# A helical minibinder for an LprI-like protein from Sphingomonas

A phenylalanine lay in the middle of the binding site, with an isoleucine and a methionine beside it and polar residues around them. This surface belonged to the target, a lysozyme inhibitor LprI-like N-terminal domain-containing protein from Sphingomonas.

Target sequence: MLMAALAAATPTTRPSPTPGPQTQRALAEYKVADTAMVSQWRITNAFMKGKDAQDHRRSHFAFADALLTSQRAWIAYRDAACRVEGGVHAGDVRQALIVAQCKTALTNARRLQLKGLMASE

Starting minibinder, 90 residues long: MSREERRREQFEEVKRVLREEVAELKGELAELLRRRMEEDGMSPRRAGLLFMFVVMMLSIFLDFMEAAPPDKQEKAVDAFLQIRRFVDSL

A model of the two together, with the target as the first chain:
């Protein structure tokens, strides 16, 4: 009786499950997409700093600061949106897979948006 | 300041970041290949060949970028990101 109660109390020591092969591939794909997007962001940020240095208008506009603010908002959006999408599968082994795929798609789209900010002039 | 001059100055800022990105990628590559040898059993010969190949690609990229006019900015960024994707997939 006492020993059974102590044994039941120890399930909290179990390790987290290792992701399956499909989930591991999705996480690797997300890392590649994220790294590329971060590189693009740094490049676009330098471009925007160049615009700031050339902006001699009396009403100064901080392009790089606006870009940073937009990036922080986008990160919060990405995490929230993909949490919602993954939540449809809460308790399902596929939840982590869905979250990773969602983040990859949004991150690739954001990278292209950041690239596009450099195309206009 | 002329439009062409503005584009040239903006590209110089982009080039500065790209030089930093190249230097960082070399360090990332060295660490990645060290882990492949230590954790995955990759032979030192294969790791050395991959390192030399990527360093050569980055050197060719830098030569292109430093000589490129501002209208090649998009191509320079795309070329670097292709090399980064290759390294990240190793």
């Amino acid at each position: 009786m006492l020993m059974a109660a102590l044994a039941a109390a120890t399930p909290t020591t179990r390790p987290s499950p290792t992701p399956g092969p499909q989930t591991q591939r999705a996480l690797a794909e997300y890392k590649v997409a994220d790294t590329a997007m971060v590189s693009q962001w740094r490049i676009t940020n330098a471009f925007m700093k160049g615009k700031d240095a050339q902006d001699h208008r009396r009403s100064h506009f901080a392009f790089a600061d606006a870009l940073l603010t937009s990036q922080r908002a986008w990160i919060a959006y990405r995490d929230a949106a993909c949490r919602v999408e993954g939540g449809v599968h809460a308790g399902d082994v596929r939840q982590a897979l869905i979250v990773a795929q969602c983040k990859t798609a949004l991150t690739n789209a954001r990278r292209l948006q950041l690239k596009g900010l450099m195309a206009s002039e | 300041m002329s439009r062409e001059e503005r584009r040239r100055e903006q590209f110089e800022e982009v080039k500065r970041v790209l030089r930093e990105e190249v230097a960082e990628l070399k360090g990332e590559l060295a660490e990645l290949l060290r882990r492949r040898m230590e954790e995955d059993g990759m032979s030192p010969r294969r790791a050395g060949l991959l390192f030399m190949f990527v360093v050569m690609m980055l050197s060719i990229f830098l030569d292109f970028m430093e000589a490129a006019p501002p209208d090649k900015q998009e191509k320079a960024v795309d070329a670097f990101l292709q090399i980064r994707r290759f390294v990240d997939s190793l």

The binder laid its first and third helices against the site. Its V14, V17, L18 and V77 gathered around target I43, with V14 also reaching target F47 and M118. Toward the edges, binder Q10 hydrogen-bonded to target Q54, binder glutamates paired with target R42, and binder R84 hydrogen-bonded to target S39.

All structures and effects on binding described here were predicted, so they are plausible estimates and not measurements. Each round applied one or more mutations to the working design, the best binder up to that point.

## The third helix and the target's K115 and M118

The first round, D78→E, ranked far worse than the start and was discarded. Binder D78 had formed a salt bridge with target K115, whereas the glutamate hardly reached that lysine. The bridge between binder E20 and target R42 also disappeared. Because the charge was unchanged, the result suggested that the pairing depended on geometry, which even an extra methylene group could upset.

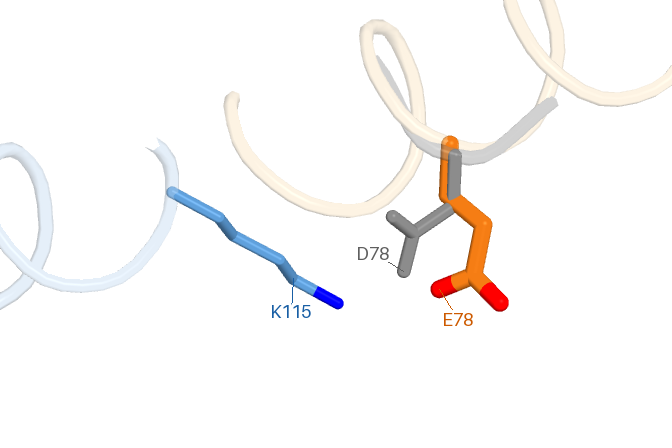
D78→E beside target K115, with the old side chain in gray, the new one in orange and the target in blue. These views use one predicted model apiece and draw its polar contacts as dashes; only those that persist from model to model count as bonds in the text.

V77→R/D78→S was strongly disfavored by the calculation, and the starting design stayed in place. Binder V77 had rested on target I43 while D78 held target K115, but the variant could not be placed reliably on the target. Pushing a charge into a nonpolar patch and removing a salt bridge could each have been costly, and this round did not separate them.

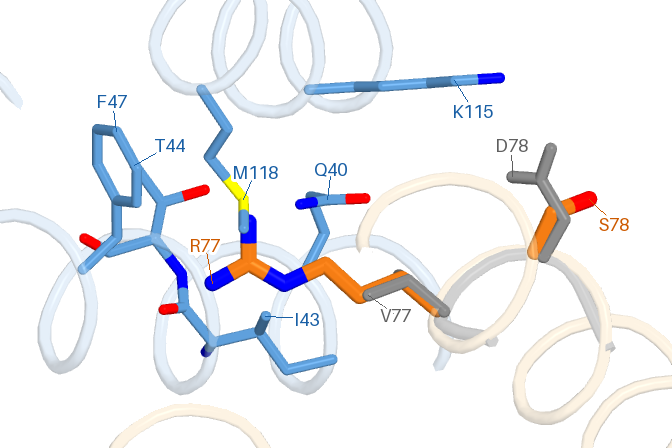
V77→R/D78→S laid onto the earlier pose, near target I43, F47, K115 and M118.

Q73→K ranked better and entered the working design. The glutamine had leaned on target M118. The lysine lay against target F47 and hydrogen-bonded to the backbone of M118, while binder V77 gained contact with that same methionine. Lysine has a long hydrocarbon stem ending in a hydrogen-bond donor, which probably suited an aromatic ring with a backbone carbonyl nearby. The gain came despite the loss of the salt bridge from binder E74 to target K115.

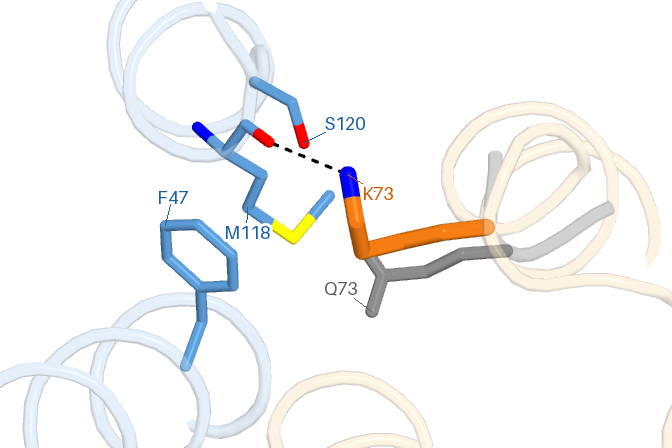
Q73→K with target F47, M118 and S120.

## The nonpolar center and the edge at S39

V14→L underperformed badly in silico, so valine was retained. It had fitted against target I43 and F47, and with leucine no dependable binding arrangement emerged. Both side chains are hydrophobic, but leucine is longer and branches farther from the backbone. The likely reading was that the center had little room to spare.

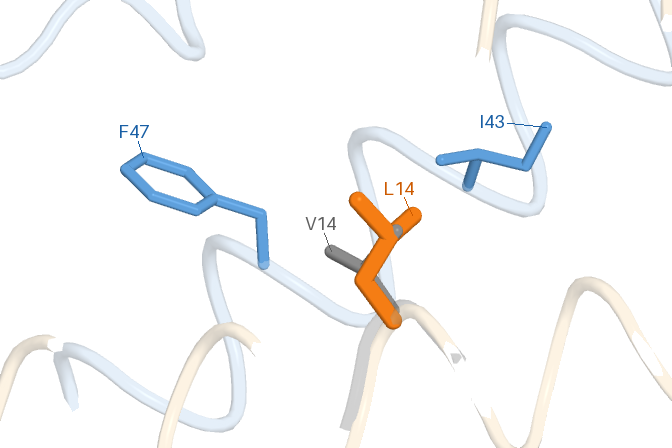
V14→L superimposed on the earlier pose, with target I43 and F47.

R84→L was computed to be unfavorable and was dropped. Leucine preserved the arginine's contact with target T35 but could not replace its hydrogen bond to target S39. Binder E21 also lost its packing against that serine. This edge, lined with hydroxyl groups, appeared to prefer a long polar partner to a purely nonpolar one.

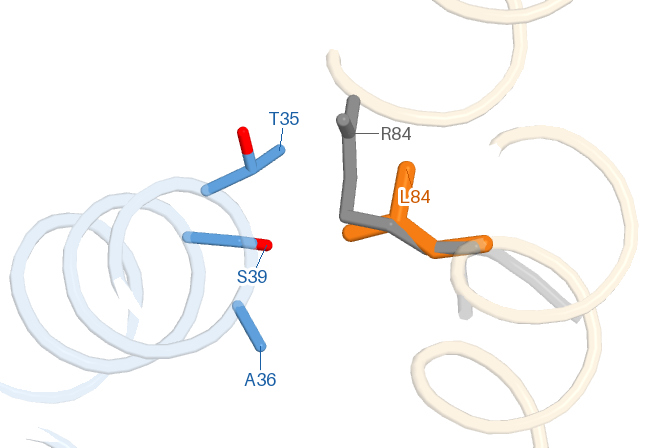
R84→L facing target T35, A36 and S39.

## Around the ring of F47

The pair R6→E/K73→P ranked far worse and was not kept. Binder residue 6 still touched target Q54, but its backbone hydrogen bond there was gone, as was the bond from binder Q10. Proline met target F47 and M118 without the lysine's hydrogen bond, and it may also have strained the third helix. Either mutation could have caused the decline.

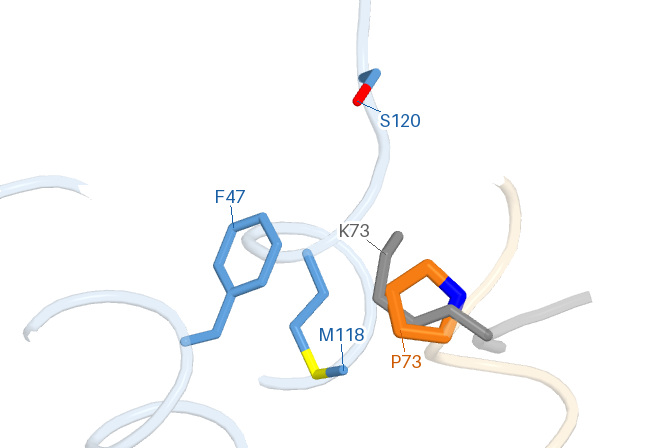
K73→P with target F47, M118 and S120.

With Q10→F, the design was expected to be a weaker binder, and glutamine stayed. The ring kept the contacts with target F47 and Q54 and spread onto G50 and K51, but it gave up the hydrogen bond to Q54. Broader coverage apparently did not make up for the missing polar interaction.

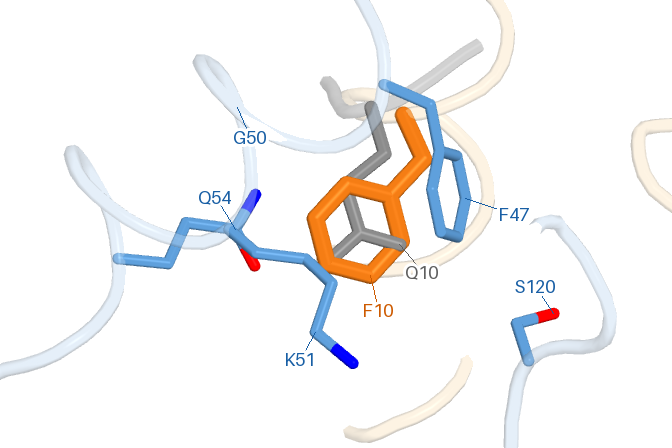
Q10→F against target F47, G50, K51 and Q54.

The calculation strongly disfavored K73→N, leaving the working design unchanged. Asparagine only grazed target F47 and M118, where lysine had covered the ring and bonded to the backbone. Binder V77 also slipped away from target M118. Asparagine can donate hydrogen bonds, but it was probably too short to deliver one here.

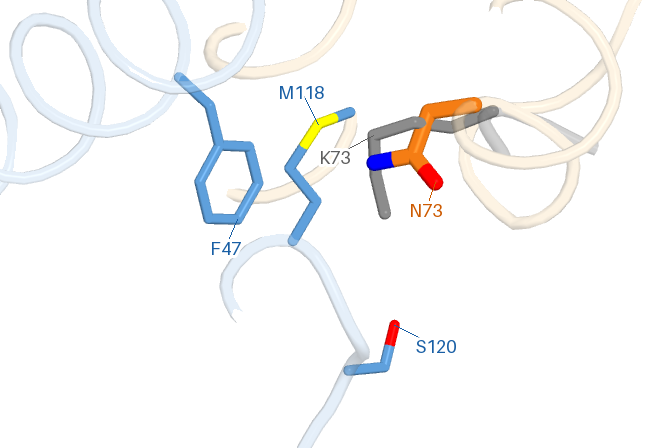
K73→N near target F47, M118 and S120.

M1→L/K73→L ranked about the same as the working design and was not adopted. Binder residue 1, in a loop, went from brushing target Q54 to having no consistent partner. L73 packed against target F47 and M118, and the backbone of that methionine now took a hydrogen bond from binder R7. Positive charge at position 73 thus seemed dispensable in this setting, perhaps because nonpolar contact remained and another donor stepped in.

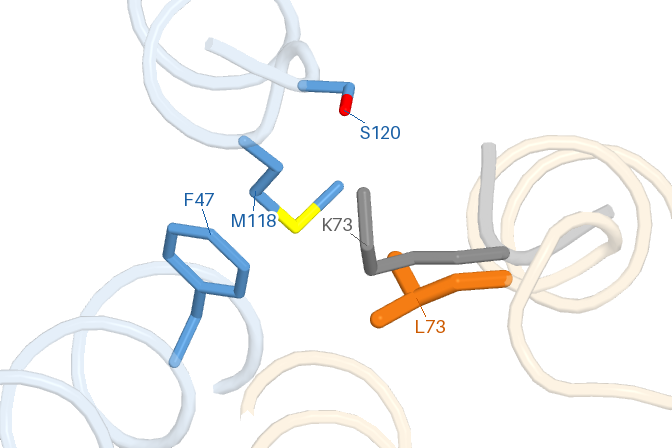
K73→L alongside target F47, M118 and S120.

Q10→R outperformed the working design in silico and was carried forward with K73. Like phenylalanine, arginine extended the contact from target F47 and Q54 onto G50 and K51. Like glutamine, it hydrogen-bonded to target Q54. The comparison suggested that the wider footprint paid off when the hydrogen bond was preserved with it.

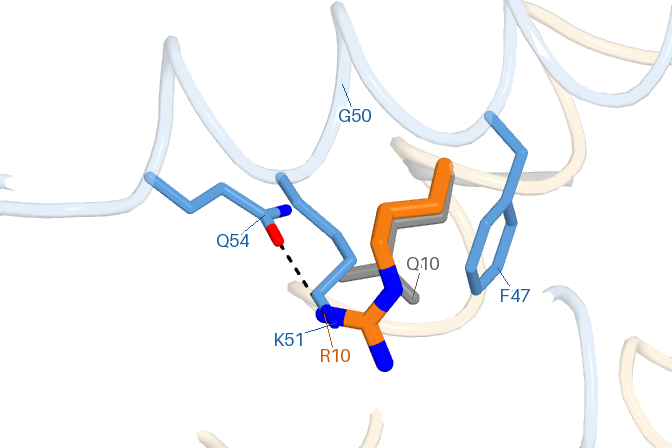
Q10→R against target F47, G50, K51 and Q54.

## Along the third helix

L81→E/D88→E was computed to be highly unfavorable and was set aside. Binder L81 had sat loosely near target A36, S39, Q40 and R111, and binder D88 had touched target T35. The variant had no trustworthy placement from which to read new contacts. Partly burying a carboxylate at position 81 was a plausible cost, although the mutation at 88 could not be excluded.

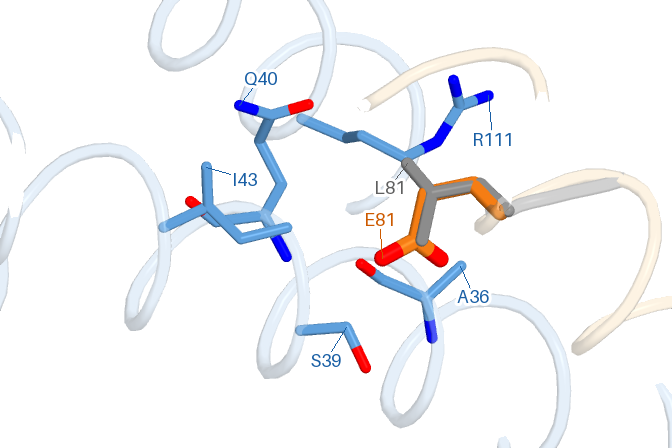
L81→E laid onto the earlier pose, among target A36, S39, Q40, I43 and R111.

L81→M left the ranking essentially unchanged, and leucine remained. The flexible methionine settled against target S39 and Q40, which leucine had only skimmed. Closer contact between a nonpolar side chain and these polar residues seemed to be worth little.

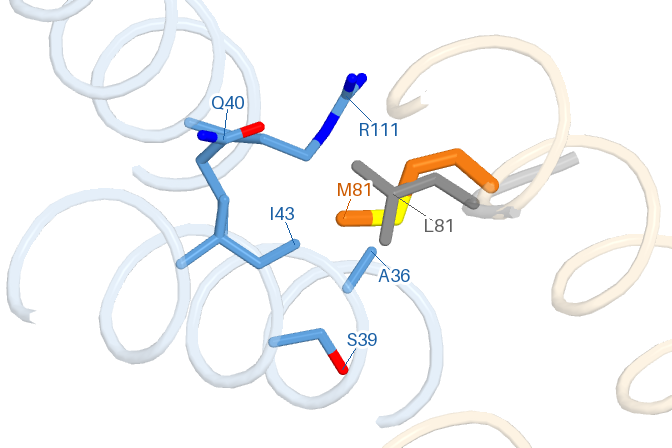
L81→M among target A36, S39, Q40, I43 and R111.

D88→S was computed to be roughly neutral and was not taken up. The contact moved from target T35 to V32, and far along the interface binder R7 gained a hydrogen bond to the backbone of target E121. This outlying position did not appear to need its negative charge.

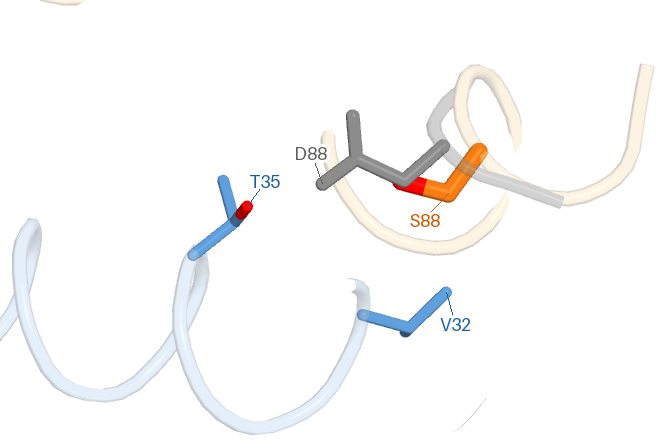
D88→S beside target V32 and T35.

R84→Y ranked far worse, so arginine stayed. In place of the arginine's contact with target T35 and hydrogen bond to S39, the prediction offered no settled complex. Tyrosine has a donor of its own, but its rigid ring may have been unable to follow the path of the flexible arginine. Together with the leucine result, this pointed to a need for both polarity and a suitable shape.

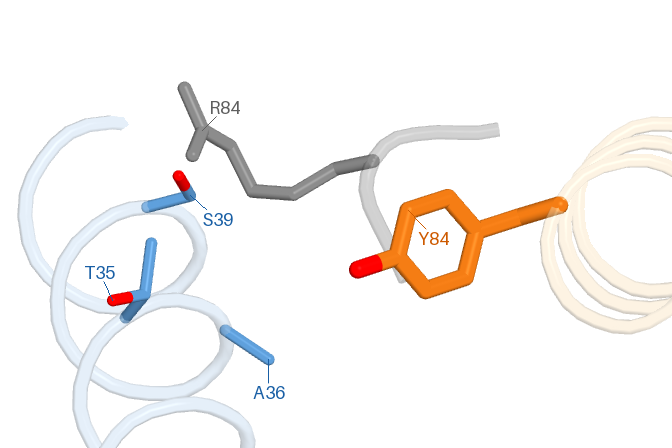
R84→Y superimposed on the earlier pose, with target T35, A36 and S39.

The calculation neither favored nor disfavored E74→Y to any clear degree, and the working design kept its glutamate. That residue had touched target A119. Tyrosine lay across target K115 and M118 and hydrogen-bonded to the backbone of A119. Meanwhile, neighboring binder K73 left target F47 and gained a bond to S120, so the gains and the loss may have cancelled.

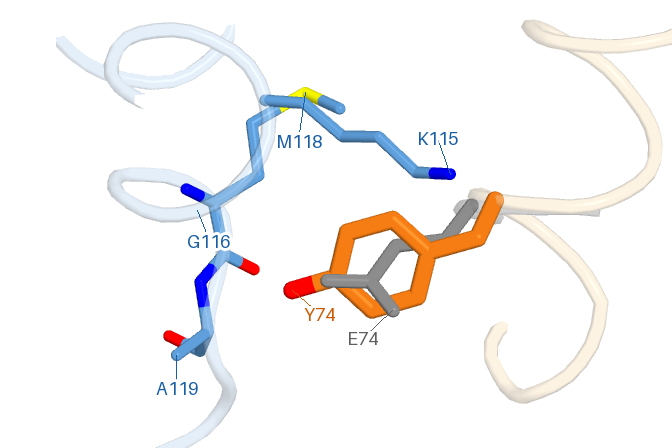
E74→Y with target K115, G116, M118 and A119.

## The middle of the first helix

E13→F/V17→A was favored by the calculation, and both mutations joined the working design. Binder E13 had touched target A46, whereas phenylalanine lay on target K49 and G50. At position 17, alanine kept the contact with target I43 but surrendered those with R42 and A46. A glycine and a lysine stem can offer a flat bed for an aromatic ring, and alanine suits a helix better than valine does. Either effect could have helped, since neither mutation was tested alone.

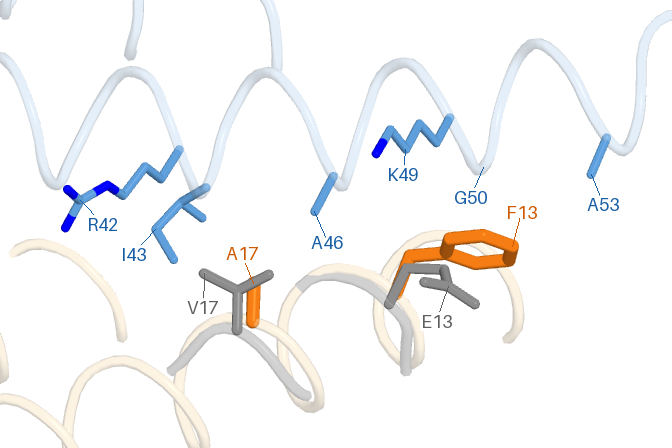
E13→F/V17→A opposite target R42, I43, A46, K49 and G50.

V14→F gave a design expected to be a much weaker binder, and it was rejected. Valine had contacted target I43 and F47, while the ring met I43 and M118 instead. Binder F13 also lost its contact with target K49, and added packing by binder E21 did not rescue the variant. As with leucine, a larger side chain probably disturbed the seating of the first helix.

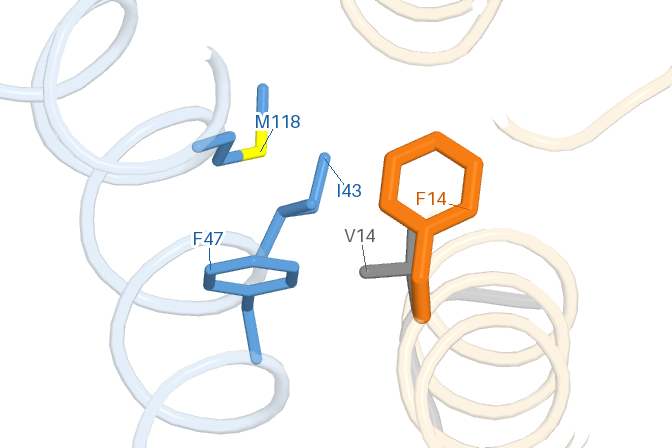
V14→F with target I43, F47 and M118.

## The interface as a whole

The best design carried Q10→R/E13→F/V17→A/Q73→K. It ranked far better than the start, and its interface was predicted with confidence.

Final sequence: MSREERRRERFEFVKRALREEVAELKGELAELLRRRMEEDGMSPRRAGLLFMFVVMMLSIFLDFMEAAPPDKKEKAVDAFLQIRRFVDSL

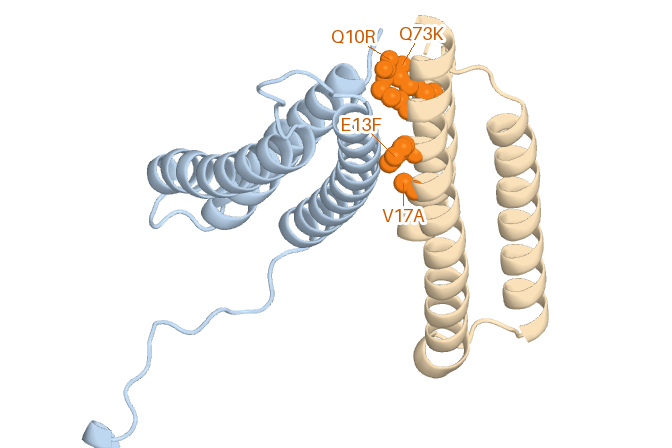
The whole final complex, with the target in pale blue, the binder in pale orange and the side chains that differ from the start as orange spheres.

The predictions favored a compact nonpolar center, with binder V14, A17, L18 and V77 around target I43. Beside target F47, they favored long side chains that could both pack and donate a hydrogen bond: arginine at 10, reaching target Q54, and lysine at 73, reaching the backbone of target M118. Leucine at 73 was tolerated in a double mutation. An aromatic residue at 13 was favored in combination with alanine at 17. At the edges, the preferred partners were aspartate at 78 for target K115 and arginine at 84 for target S39, while the substitutions E74→Y, L81→M and D88→S made little difference.

The calculations argued against enlarging V14, lengthening D78, shortening residue 73 to asparagine, or replacing the flexible donors at 10 and 84 with hydrophobic or aromatic side chains. Proline at 73 and charges at 77 or 81 were also suspect, although each was seen only in a pair. Overall, the predictions favored a binder that stayed small at the center and extended its surface without sacrificing the hydrogen bonds around it.